The target is transcription elongation factor GreAB from Pseudomonadota.

Target sequence: MSRAFTKESTDDLVAGELPERPVPVHPNYVTPRGLEQLQARAKALQGEHEKLLAQAEEDSAAKQKLREIERDQRYLKAQLERAESVDPAGQPRDEVHFGAAVTMRGEDGKAHRFAIVGDDEADVAAGRISWASPLAKAMMGARVGDSVKWHRPAGDAEVEIVEIAYPRKS

Starting antibody Fv, with each chain numbered sequentially: VH: EVQLQQSGADLVKPGASVKLSCTASGFTLTKQQVHWVKQRPEQGLEWIGRILPIYFVAKYDPKFQGKATITTDTSSNTAYLQLSSLTSEDTAVYYCASSDNGDPYSIEYWGQGTSVTVSS VL: DIQMTQSPASLSASVGETVTITCRASGNILNRLAWYQQKQGKSPQLLVYSVSNLEDGVPSRFSGSGSGTQYSLKINSLQPEDFGSYYCQHSQNSLFTFGGGTKLEIK

Structure prediction before any mutation:
């Protein structure tokens, strides 16, 4: 692709380097809702890209924003091409797998609830963790009553699985 | 036609490593849990560990932590057991075996076993 | 953490006899117990899962029972093909543990 490789060398000197968004090497499992969200985000970026394209030749700020949008478009294109939609209705109901909402109890007796979702769906504040995260990996294959070790930067913690639920919509 | 076909016998030296393979046919490893089991000559069965290939998550009996590493290559439908720092106590037959993700408490399908001999 | 004690380690019996093999767990294993048969020179084969459920193709002369910490495999009216080694196995916390085995020999 000669266009992507050889042009805009002067812009490289003026604009700061914009790192590529890394694409994980592990599979891109997504919930059905997560797939819809990725598609909607890609469509929104395409619209924003089209609007800015007319401005880019005359506006240095628009050129920089366009580069950010194009980086994000490359990331989303890769994730959409690799997406493997996983329907929670087909999961083993008594075991932790992708798409589970898991309630666990720590040593302090407090309950914590996390949904196991795709990389782009993760939001710890909203109670969603990536299936590839250390906590999700520690829970995979566990059943109610099992204890798992949670390896954290602050130190290891033991948690007990007390409930496993899957969304009922298939 | 469900089969687990294991790699052939190995003769290895103490201190070396060995990597055993187990290829599934008639089913997809991502729908299974894959176990490795050790049996020393004239001895019982010892569970080494299990991997969930779909998530690349392995769990081990504490005795094998640091000794054994279980991995998979889902594109070739193959599971692997790597044993490190071999000693004469590692001389055994090693079975790969699988269980359905929906019935994880028992081990339904077994490979034919791979003999590993560690000789000085 | 839970140890399995399988007994007896060795058992001699005649064709037509009834034998019982036991497994005792050091703690409650929540009925997560299976039984395997291994004939000499062969891979193990699943006989019984979840305490009492026979795997497809297993003759009805085999039966599993138990709860809590005590579990048994009973073989009624032994046949020549039943001689070999038998193992119990439990799973908890995603860990699997085999019992020490019982070698069933023809008398």
């Amino acid at each position: 692709m000669s266009r992507a490789f050889t042009k805009e060398s002067t812009d490289d000197l003026v604009a700061g380097e914009l790192p590529e968004r890394p694409v994980p090497v592990h599979p891109n499992y997504v919930t059905p809702r997560g797939l819809e969200q990725l598609q909607a985000r890609a469509k929104a970026l395409q619209g924003e890209h089209e609007k800015l394209l007319a401005q880019a030749e005359e506006d240095s700020a628009a050129k920089q924003k366009l580069r950010e949008i194009e980086r994000d478009q490359r990331y989303l294109k890769a994730q959409l091409e690799r997406a493997e939609s996983v329907d929670p209705a087909g999961q083993p109901r008594d075991e932790v797998h992708f798409g589970a909402a898991v309630t666990m109890r720590g040593e302090d007796g407090k309950a914590h609830r996390f949904a196991i979702v795709g990389d782009d769906e993760a939001d710890v504040a909203a109670g969603r963790i990536s299936w590839a995260s250390p906590l999700a990996k520690a829970m995979m294959g566990a059943r109610v009553g099992d204890s798992v070790k949670w390896h954290r930067p602050a130190g290891d913690a033991e948690v007990e699985i007390v409930e496993i639920a899957y969304p009922r919509k298939s | 036609e469900v089969q687990l076909q294991q790699s052939g016998a190995d003769l290895v030296k103490p201190g070396a490593s060995v990597k055993l393979s187990c290829t599934a046919s008639g089913f997809t490893l991502t729908k299974q849990q894959v176990h490795w089991v050790k049996q020393r000559p004239e001895q019982g069965l010892e569970w080494i560990g299990r991997i969930l290939p779909i998530y690349f998550v392995a769990k081990y009996d504490p005795k094998f932590q640091g000794k054994a590493t279980i991995t998979t290559d889902t594109s070739s439908n193959t599971a692997y057991l790597q044993l490190s720092s071999l000693t004469s106590e590692d001389t055994a037959v090693y079975y790969c075996a699988s269980s359905d993700n929906g019935d994880p408490y028992s081990i339904e399908y077994w490979g034919q076993g791979t003999s590993v001999t560690v000789s000085s | 953490d839970i140890q399995m004690t399988q007994s007896p380690a060795s058992l001699s019996a005649s064709v037509g006899e009834t034998v019982t093999i036991t497994c005792r767990a050091s703690g409650n294993i929540l009925n997560r117990l299976a039984w395997y048969q291994q004939k000499q020179g062969k891979s193990p084969q699943l006989l019984v899962y979840s305490v009492s459920n026979l795997e497809d193709g297993v003759p009805s002369r085999f039966s599993g029972s138990g709860s809590g910490t005590q579990y048994s495999l009973k073989i009624n009216s032994l046949q020549p093909e039943d001689f070999g080694s038998y193992y119990c196995q439990h799973s908890q916390n995603s860990l699997f543990t085999f019992g020490g085995g019982t070698k069933l020999e023809i008398k």

All structures, and all judgments of whether a change helps or harms binding, are computed rather than measured.

## Mutant 1: H:Phe56

The predicted effect of H:p.Phe56Pro on binding is strongly unfavorable. (H: and L: mark the binder's heavy and light chains; unprefixed residues belong to the target.) In the starting design, our current lead, H:Phe56 in CDR-H2 packs against Pro27. The mutant cannot be placed reliably on the target. Proline removes the aromatic face and constrains the backbone, and either could be responsible.

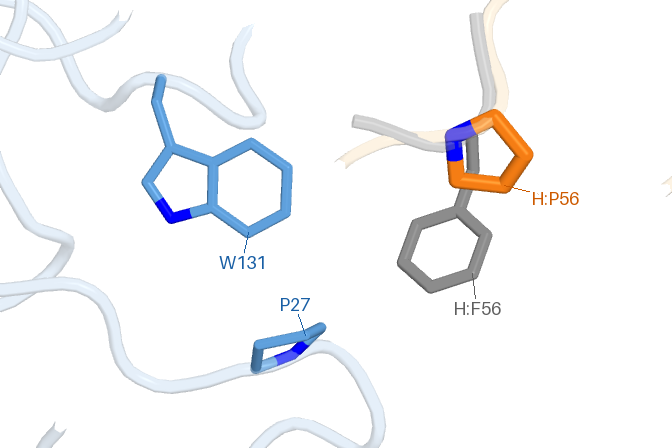
H:p.Phe56Pro overlaid on the earlier pose near Pro27 and Trp131, with the old side chain gray, the new one orange and target residues blue. The close-ups each come from a single predicted structure, whose polar contacts are dashed; a bond that most other predictions lack is treated as absent in the text.

## Mutant 2: H:Arg50 and H:Tyr105

For H:p.Arg50Trp/H:p.Tyr105Phe, predicted affinity falls far below the current lead's. Position H:50 in CDR-H2 only grazes Met140 and Gly141, before and after, and H:105 in CDR-H3 still rests against Arg143. Elsewhere, L:Arg32 gains a hydrogen bond to the Val144 backbone, but H:Asn101 leaves His97 and H:Pro104 leaves Glu95. This loosening of CDR-H3 may matter, though we cannot assign it to either change.

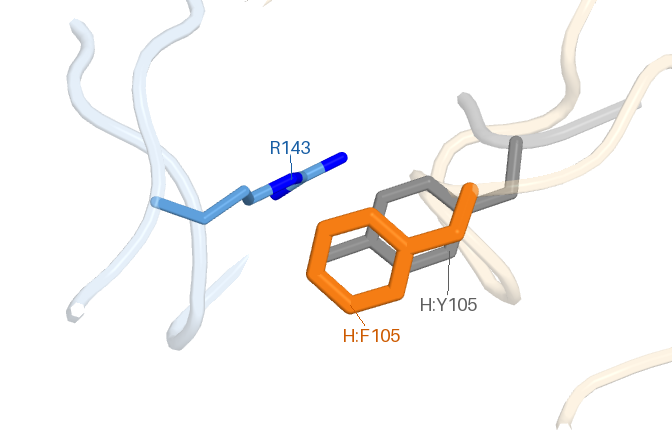
H:p.Tyr105Phe beside Arg143.

## Mutant 3: H:Phe56 and L:Arg32

Under H:p.Phe56Ile/L:p.Arg32Ile, modelled binding is severely impaired. No dependable pose emerges. The pair removes both the ring against Pro27 and the salt bridge from L:Arg32, in CDR-L1, to Asp146. Isoleucine offers neither a flat face nor a charge, so either loss could be costly.

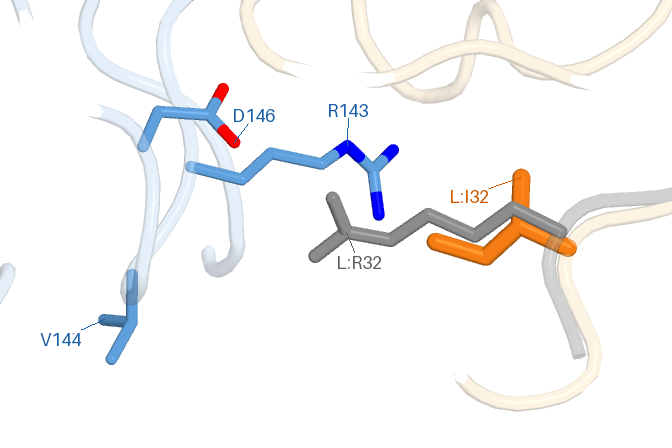
L:p.Arg32Ile overlaid on the earlier pose near Arg143, Val144 and Asp146.

## Mutant 4: H:Asn101 and L:Asn93

If you make H:p.Asn101Leu/L:p.Asn93Asp, predicted binding drops sharply. In the current lead, H:Asn101 lies against His97, while L:Asn93 in CDR-L3 hydrogen-bonds to Asp146 through its own backbone and also bonds to the backbone of Ser147. The mutant's placement is uncertain. Aspartate would bring a negative charge close to Asp146, a plausible but unisolated cause.

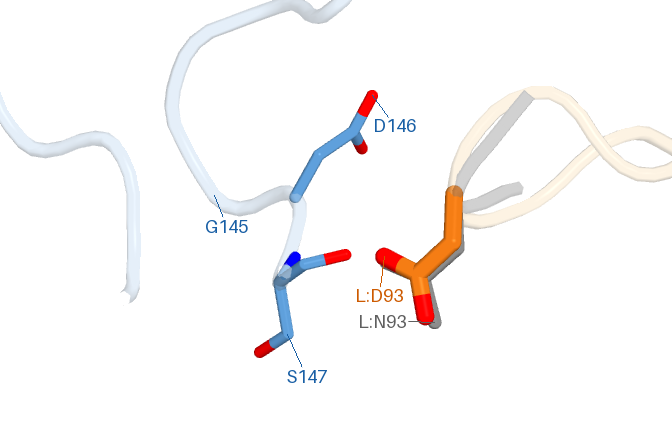
L:p.Asn93Asp overlaid on the earlier pose near Gly145, Asp146 and Ser147.

## Mutant 5: H:Tyr55 and L:Arg32

The binder bearing H:p.Tyr55Gln/L:p.Arg32Leu is expected to stick far worse than the current lead. H:Tyr55 in CDR-H2 nestles among Tyr29, His97, Phe98, Trp131 and Met140, hydrogen-bonding to His97 and the Phe98 backbone. Glutamine can form hydrogen bonds but lacks the ring, and leucine cannot pair with Asp146. With both changes, no convincing complex appears.

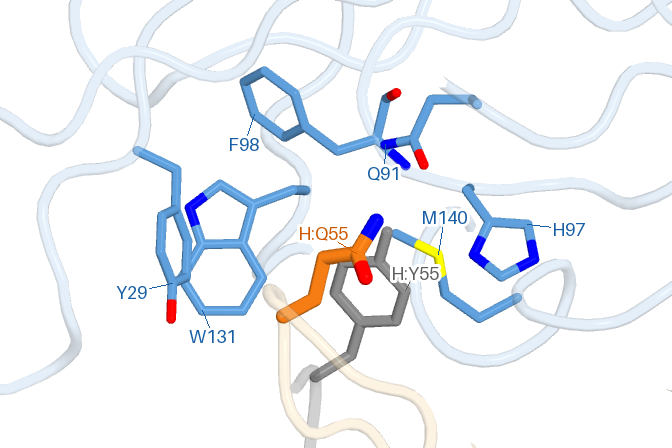
H:p.Tyr55Gln among Tyr29, Gln91, His97, Phe98, Trp131 and Met140.

## Mutant 6: H:Arg50 and H:Gly102

The H:p.Arg50Asp/H:p.Gly102Met mutant is predicted to bind much more weakly. Both original residues are peripheral: H:Arg50 brushes Met140 and Gly141, and H:Gly102 brushes Pro92 and Arg143. Such light contacts do not explain why the pose becomes unreliable. Reversing a charge or replacing a flexible glycine might disturb the binder's own loops.

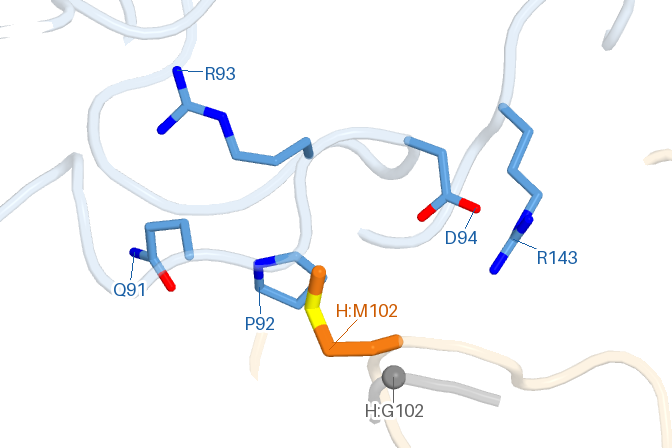
H:p.Gly102Met overlaid on the earlier pose near Gln91, Pro92, Arg93, Asp94 and Arg143.

## Mutant 7: H:Tyr55

The computed effect of H:p.Tyr55Leu is strongly unfavorable. This single change is enough to leave the binder without a trustworthy pose. Leucine is hydrophobic, but cannot reproduce tyrosine's broad ring or its hydrogen bonds to His97 and Phe98. This largely aromatic pocket apparently needs more than a greasy occupant.

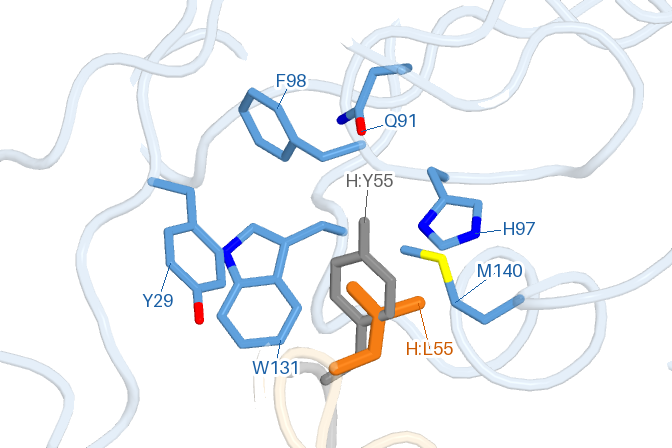
H:p.Tyr55Leu overlaid on the earlier pose among Tyr29, Gln91, His97, Phe98, Trp131 and Met140.

## Mutant 8: H:Phe56

With H:p.Phe56Val, predicted affinity declines steeply from the current lead. Valine makes no lasting target contact where phenylalanine meets Pro27. Nearby, H:Tyr55 loses Tyr29 and H:Val57 loses Met140, while L:Arg32 gains the Val144 backbone bond. Aromatic rings stack well on proline, and the results for proline, isoleucine and valine at H:56 all fit a need for that ring.

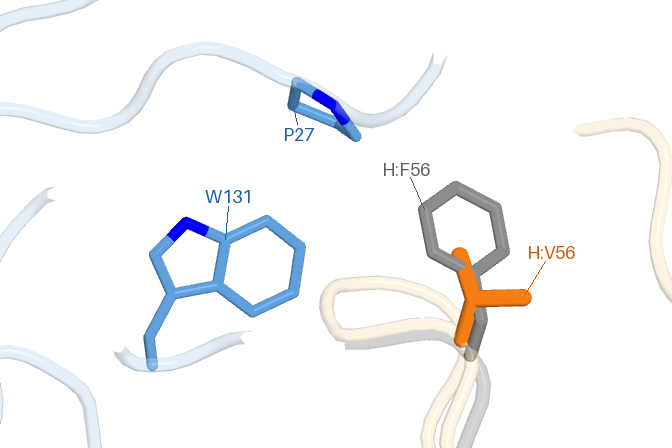
H:p.Phe56Val near Pro27 and Trp131.

## Mutant 9: H:Ile54 and L:Ser94

Modelled binding under H:p.Ile54Phe/L:p.Ser94Leu is improved, making this the current lead. In CDR-H2, H:Phe54 keeps isoleucine's backbone hydrogen bond and packing with Tyr29, and also reaches Val86. In CDR-L3, serine only skims Gly141, Ala142 and Asp146, whereas L:Leu94 settles against Gly141 and Ala142. Both add nonpolar contact, so either or both may help.

The shifts at H:Tyr55, H:Val57 and L:Arg32 seen in mutant 8 recur here, so they alone cannot account for either outcome.

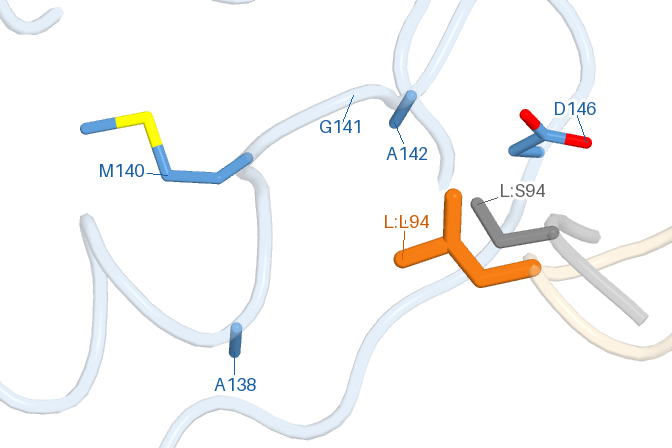
L:p.Ser94Leu near Ala138, Met140, Gly141, Ala142 and Asp146.

## Mutant 10: H:Gln33

If you add H:p.Gln33Arg, predicted binding goes up. H:Gln33 in CDR-H1 hydrogen-bonds to Glu95 in the starting design, but has no stable contact in mutant 9. The longer, positively charged arginine forms a salt bridge with Glu95, the likely source of the gain. This mutant becomes the current lead.

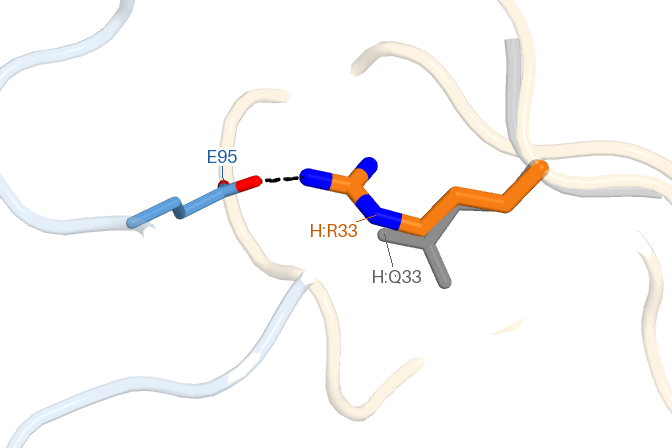
H:p.Gln33Arg beside Glu95.

## Mutant 11: H:Tyr55 and H:Asp103

The binder carrying H:p.Tyr55Phe/H:p.Asp103Ser is expected to hold the target far less well. Its pose is unresolved. H:Asp103 in CDR-H3 has no regular target contact to lose, so suspicion falls on H:55. Phenylalanine keeps the ring but lacks the hydroxyl for bonding to His97 and the Phe98 backbone. The pocket probably needs both features, although the second change prevents a clean test.

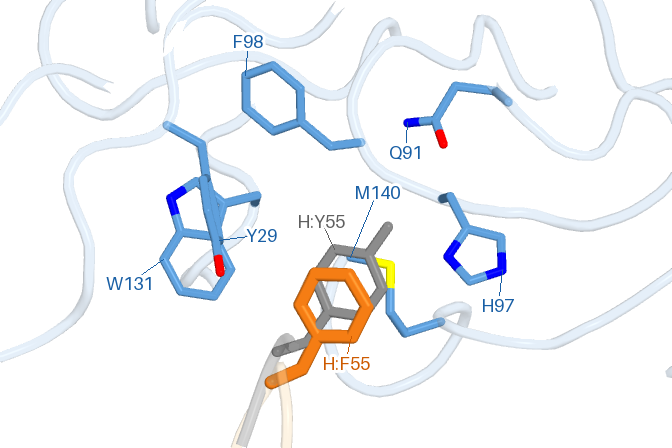
H:p.Tyr55Phe among Tyr29, Gln91, His97, Phe98, Trp131 and Met140.

## Mutant 12: H:Asp103

The H:p.Asp103Arg mutant is predicted to bind on par with the current lead, which stays. Neither aspartate nor arginine engages the target consistently. A hydrogen bond that the current lead makes from H:Tyr105 to Asp146 disappears at no evident cost. Tolerance of a charge reversal suggests that H:103 is permissive, strengthening the case for the H:Tyr55 hydroxyl.

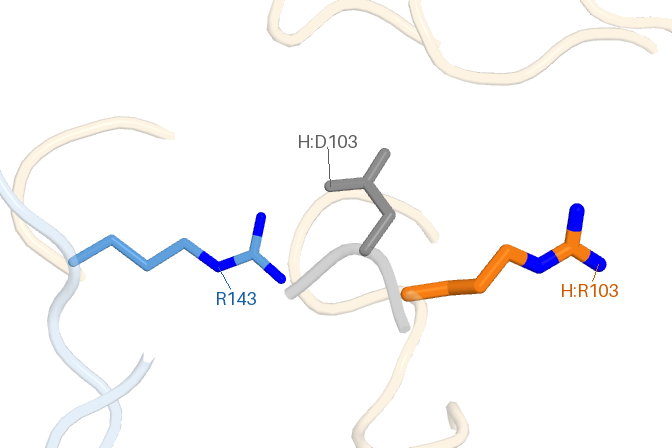
H:p.Asp103Arg near Arg143.

## Mutant 13: H:Phe54 and L:Arg32

For H:p.Phe54Tyr/L:p.Arg32Ile, the predicted effect is strongly unfavorable. H:Tyr54 retains both interactions with Tyr29 but loses Val86. L:Ile32 has no persistent contact, giving up the Asp146 salt bridge and the Val144 backbone bond. Every replacement of L:Arg32 accompanies a large predicted decline, which suggests that it matters, though it is never changed alone.

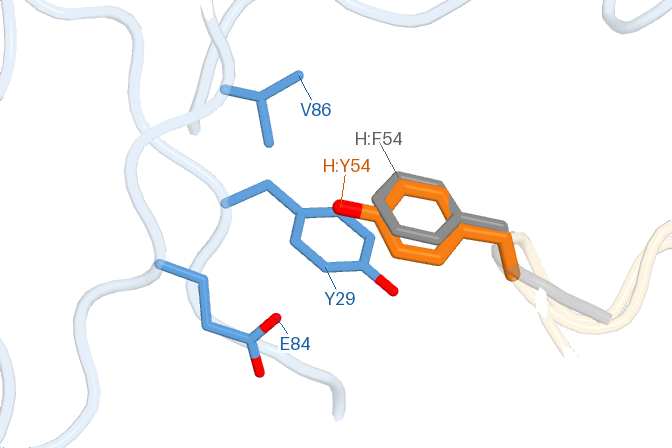
H:p.Phe54Tyr near Tyr29, Glu84 and Val86.

## Mutant 14: H:Asn101 and H:Asp103

With H:p.Asn101Leu/H:p.Asp103Arg, computed affinity shows no real departure from the current lead, which is retained. Neither original residue has a firm contact in that design. Now H:Leu101 packs against His97, and the backbones of H:Arg103 and H:Gly102 hydrogen-bond to Arg143 and Glu95, respectively. H:Pro104, however, loses its packing on both, so gains and losses may cancel. Leucine's acceptability here also points toward L:p.Asn93Asp as the problem in mutant 4, although the background differs.

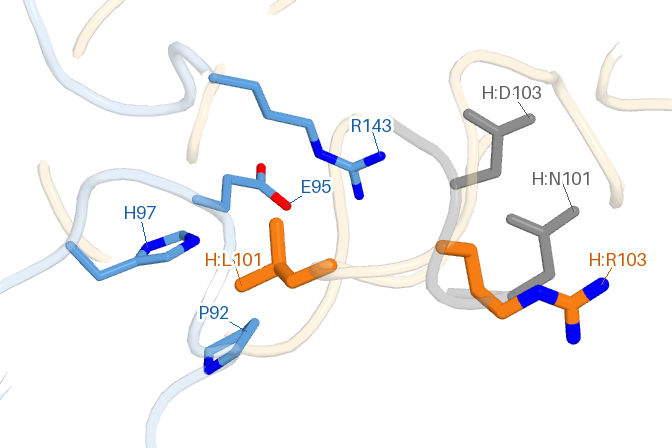
H:p.Asn101Leu/H:p.Asp103Arg near Pro92, Glu95, His97 and Arg143, with the old binder overlaid on the new pose.

## Mutant 15: L:Leu30

Under L:p.Leu30Gly, modelled binding is essentially preserved, and the current lead stands. L:Leu30 in CDR-L1 makes only a glancing contact with Gly145, and glycine makes no steady one. The bond from H:Tyr105 to Asp146 again disappears. Neither interaction seems to contribute much.

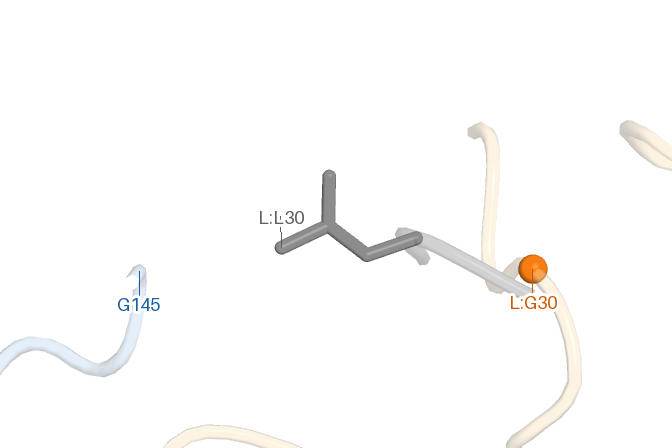
L:p.Leu30Gly beside Gly145.

## Mutant 16: H:Asp103 and H:Tyr105

If you make H:p.Asp103Ile/H:p.Tyr105Arg, predicted binding rises, and this becomes the current lead. H:Ile103 just reaches Asp94, where aspartate has no steady contact. H:Arg105 gives up tyrosine's packing on Arg143 and its bond to Asp146 without finding a stable partner, and H:Pro104 leaves Glu95.

The direct contacts therefore explain little. The gains are in the light chain: the L:Ser91 backbone hydrogen-bonds to Arg143, and L:Arg32 packs against it despite their like charges. The altered CDR-H3 may let Arg143 settle against the light chain, but neither change can be credited alone.

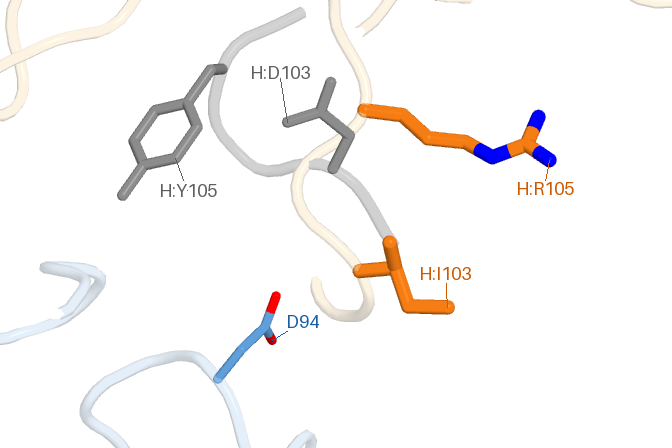
H:p.Asp103Ile/H:p.Tyr105Arg near Asp94, with the old binder overlaid on the new pose.

## What the predictions favor

The best design is mutant 16, which carries H:p.Gln33Arg/H:p.Ile54Phe/H:p.Asp103Ile/H:p.Tyr105Arg/L:p.Ser94Leu. It is predicted to bind far better than the starting design, with a confidently modelled interface.

Final sequence: VH: EVQLQQSGADLVKPGASVKLSCTASGFTLTKQRVHWVKQRPEQGLEWIGRILPFYFVAKYDPKFQGKATITTDTSSNTAYLQLSSLTSEDTAVYYCASSDNGIPRSIEYWGQGTSVTVSS VL: DIQMTQSPASLSASVGETVTITCRASGNILNRLAWYQQKQGKSPQLLVYSVSNLEDGVPSRFSGSGSGTQYSLKINSLQPEDFGSYYCQHSQNLLFTFGGGTKLEIK

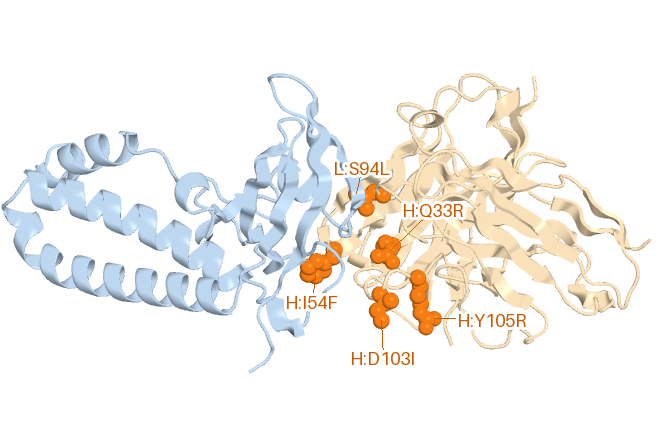
The whole final complex, with the target pale blue, the binder pale orange and side chains that differ from the start as orange spheres.

The predictions favor three aromatic residues in CDR-H2: phenylalanine at H:54 against Tyr29 and Val86, tyrosine at H:55 to fill the His97, Phe98, Trp131 and Met140 pocket and hydrogen-bond there, and phenylalanine at H:56 on Pro27. H:Leu52 and H:Val57 add packing on Met140 and Lys137.

They also favor arginines facing two target carboxylates, H:33 for Glu95 and L:32 for Asp146. Along the stretch from Gly141 to Val148, CDR-L3 supplies hydrogen bonds from L:Ser91, L:Gln92 and L:Asn93, and nonpolar packing from L:Leu94. Positions H:101, H:103 and L:30 appear more forgiving, and H:105 need not touch the target.

The clearest thing to avoid is losing the ring at H:55 or H:56. Paired changes also argue, less directly, against removing the H:Tyr55 hydroxyl, making L:32 hydrophobic, placing an acid at L:93, or replacing H:Arg50 with tryptophan or aspartate.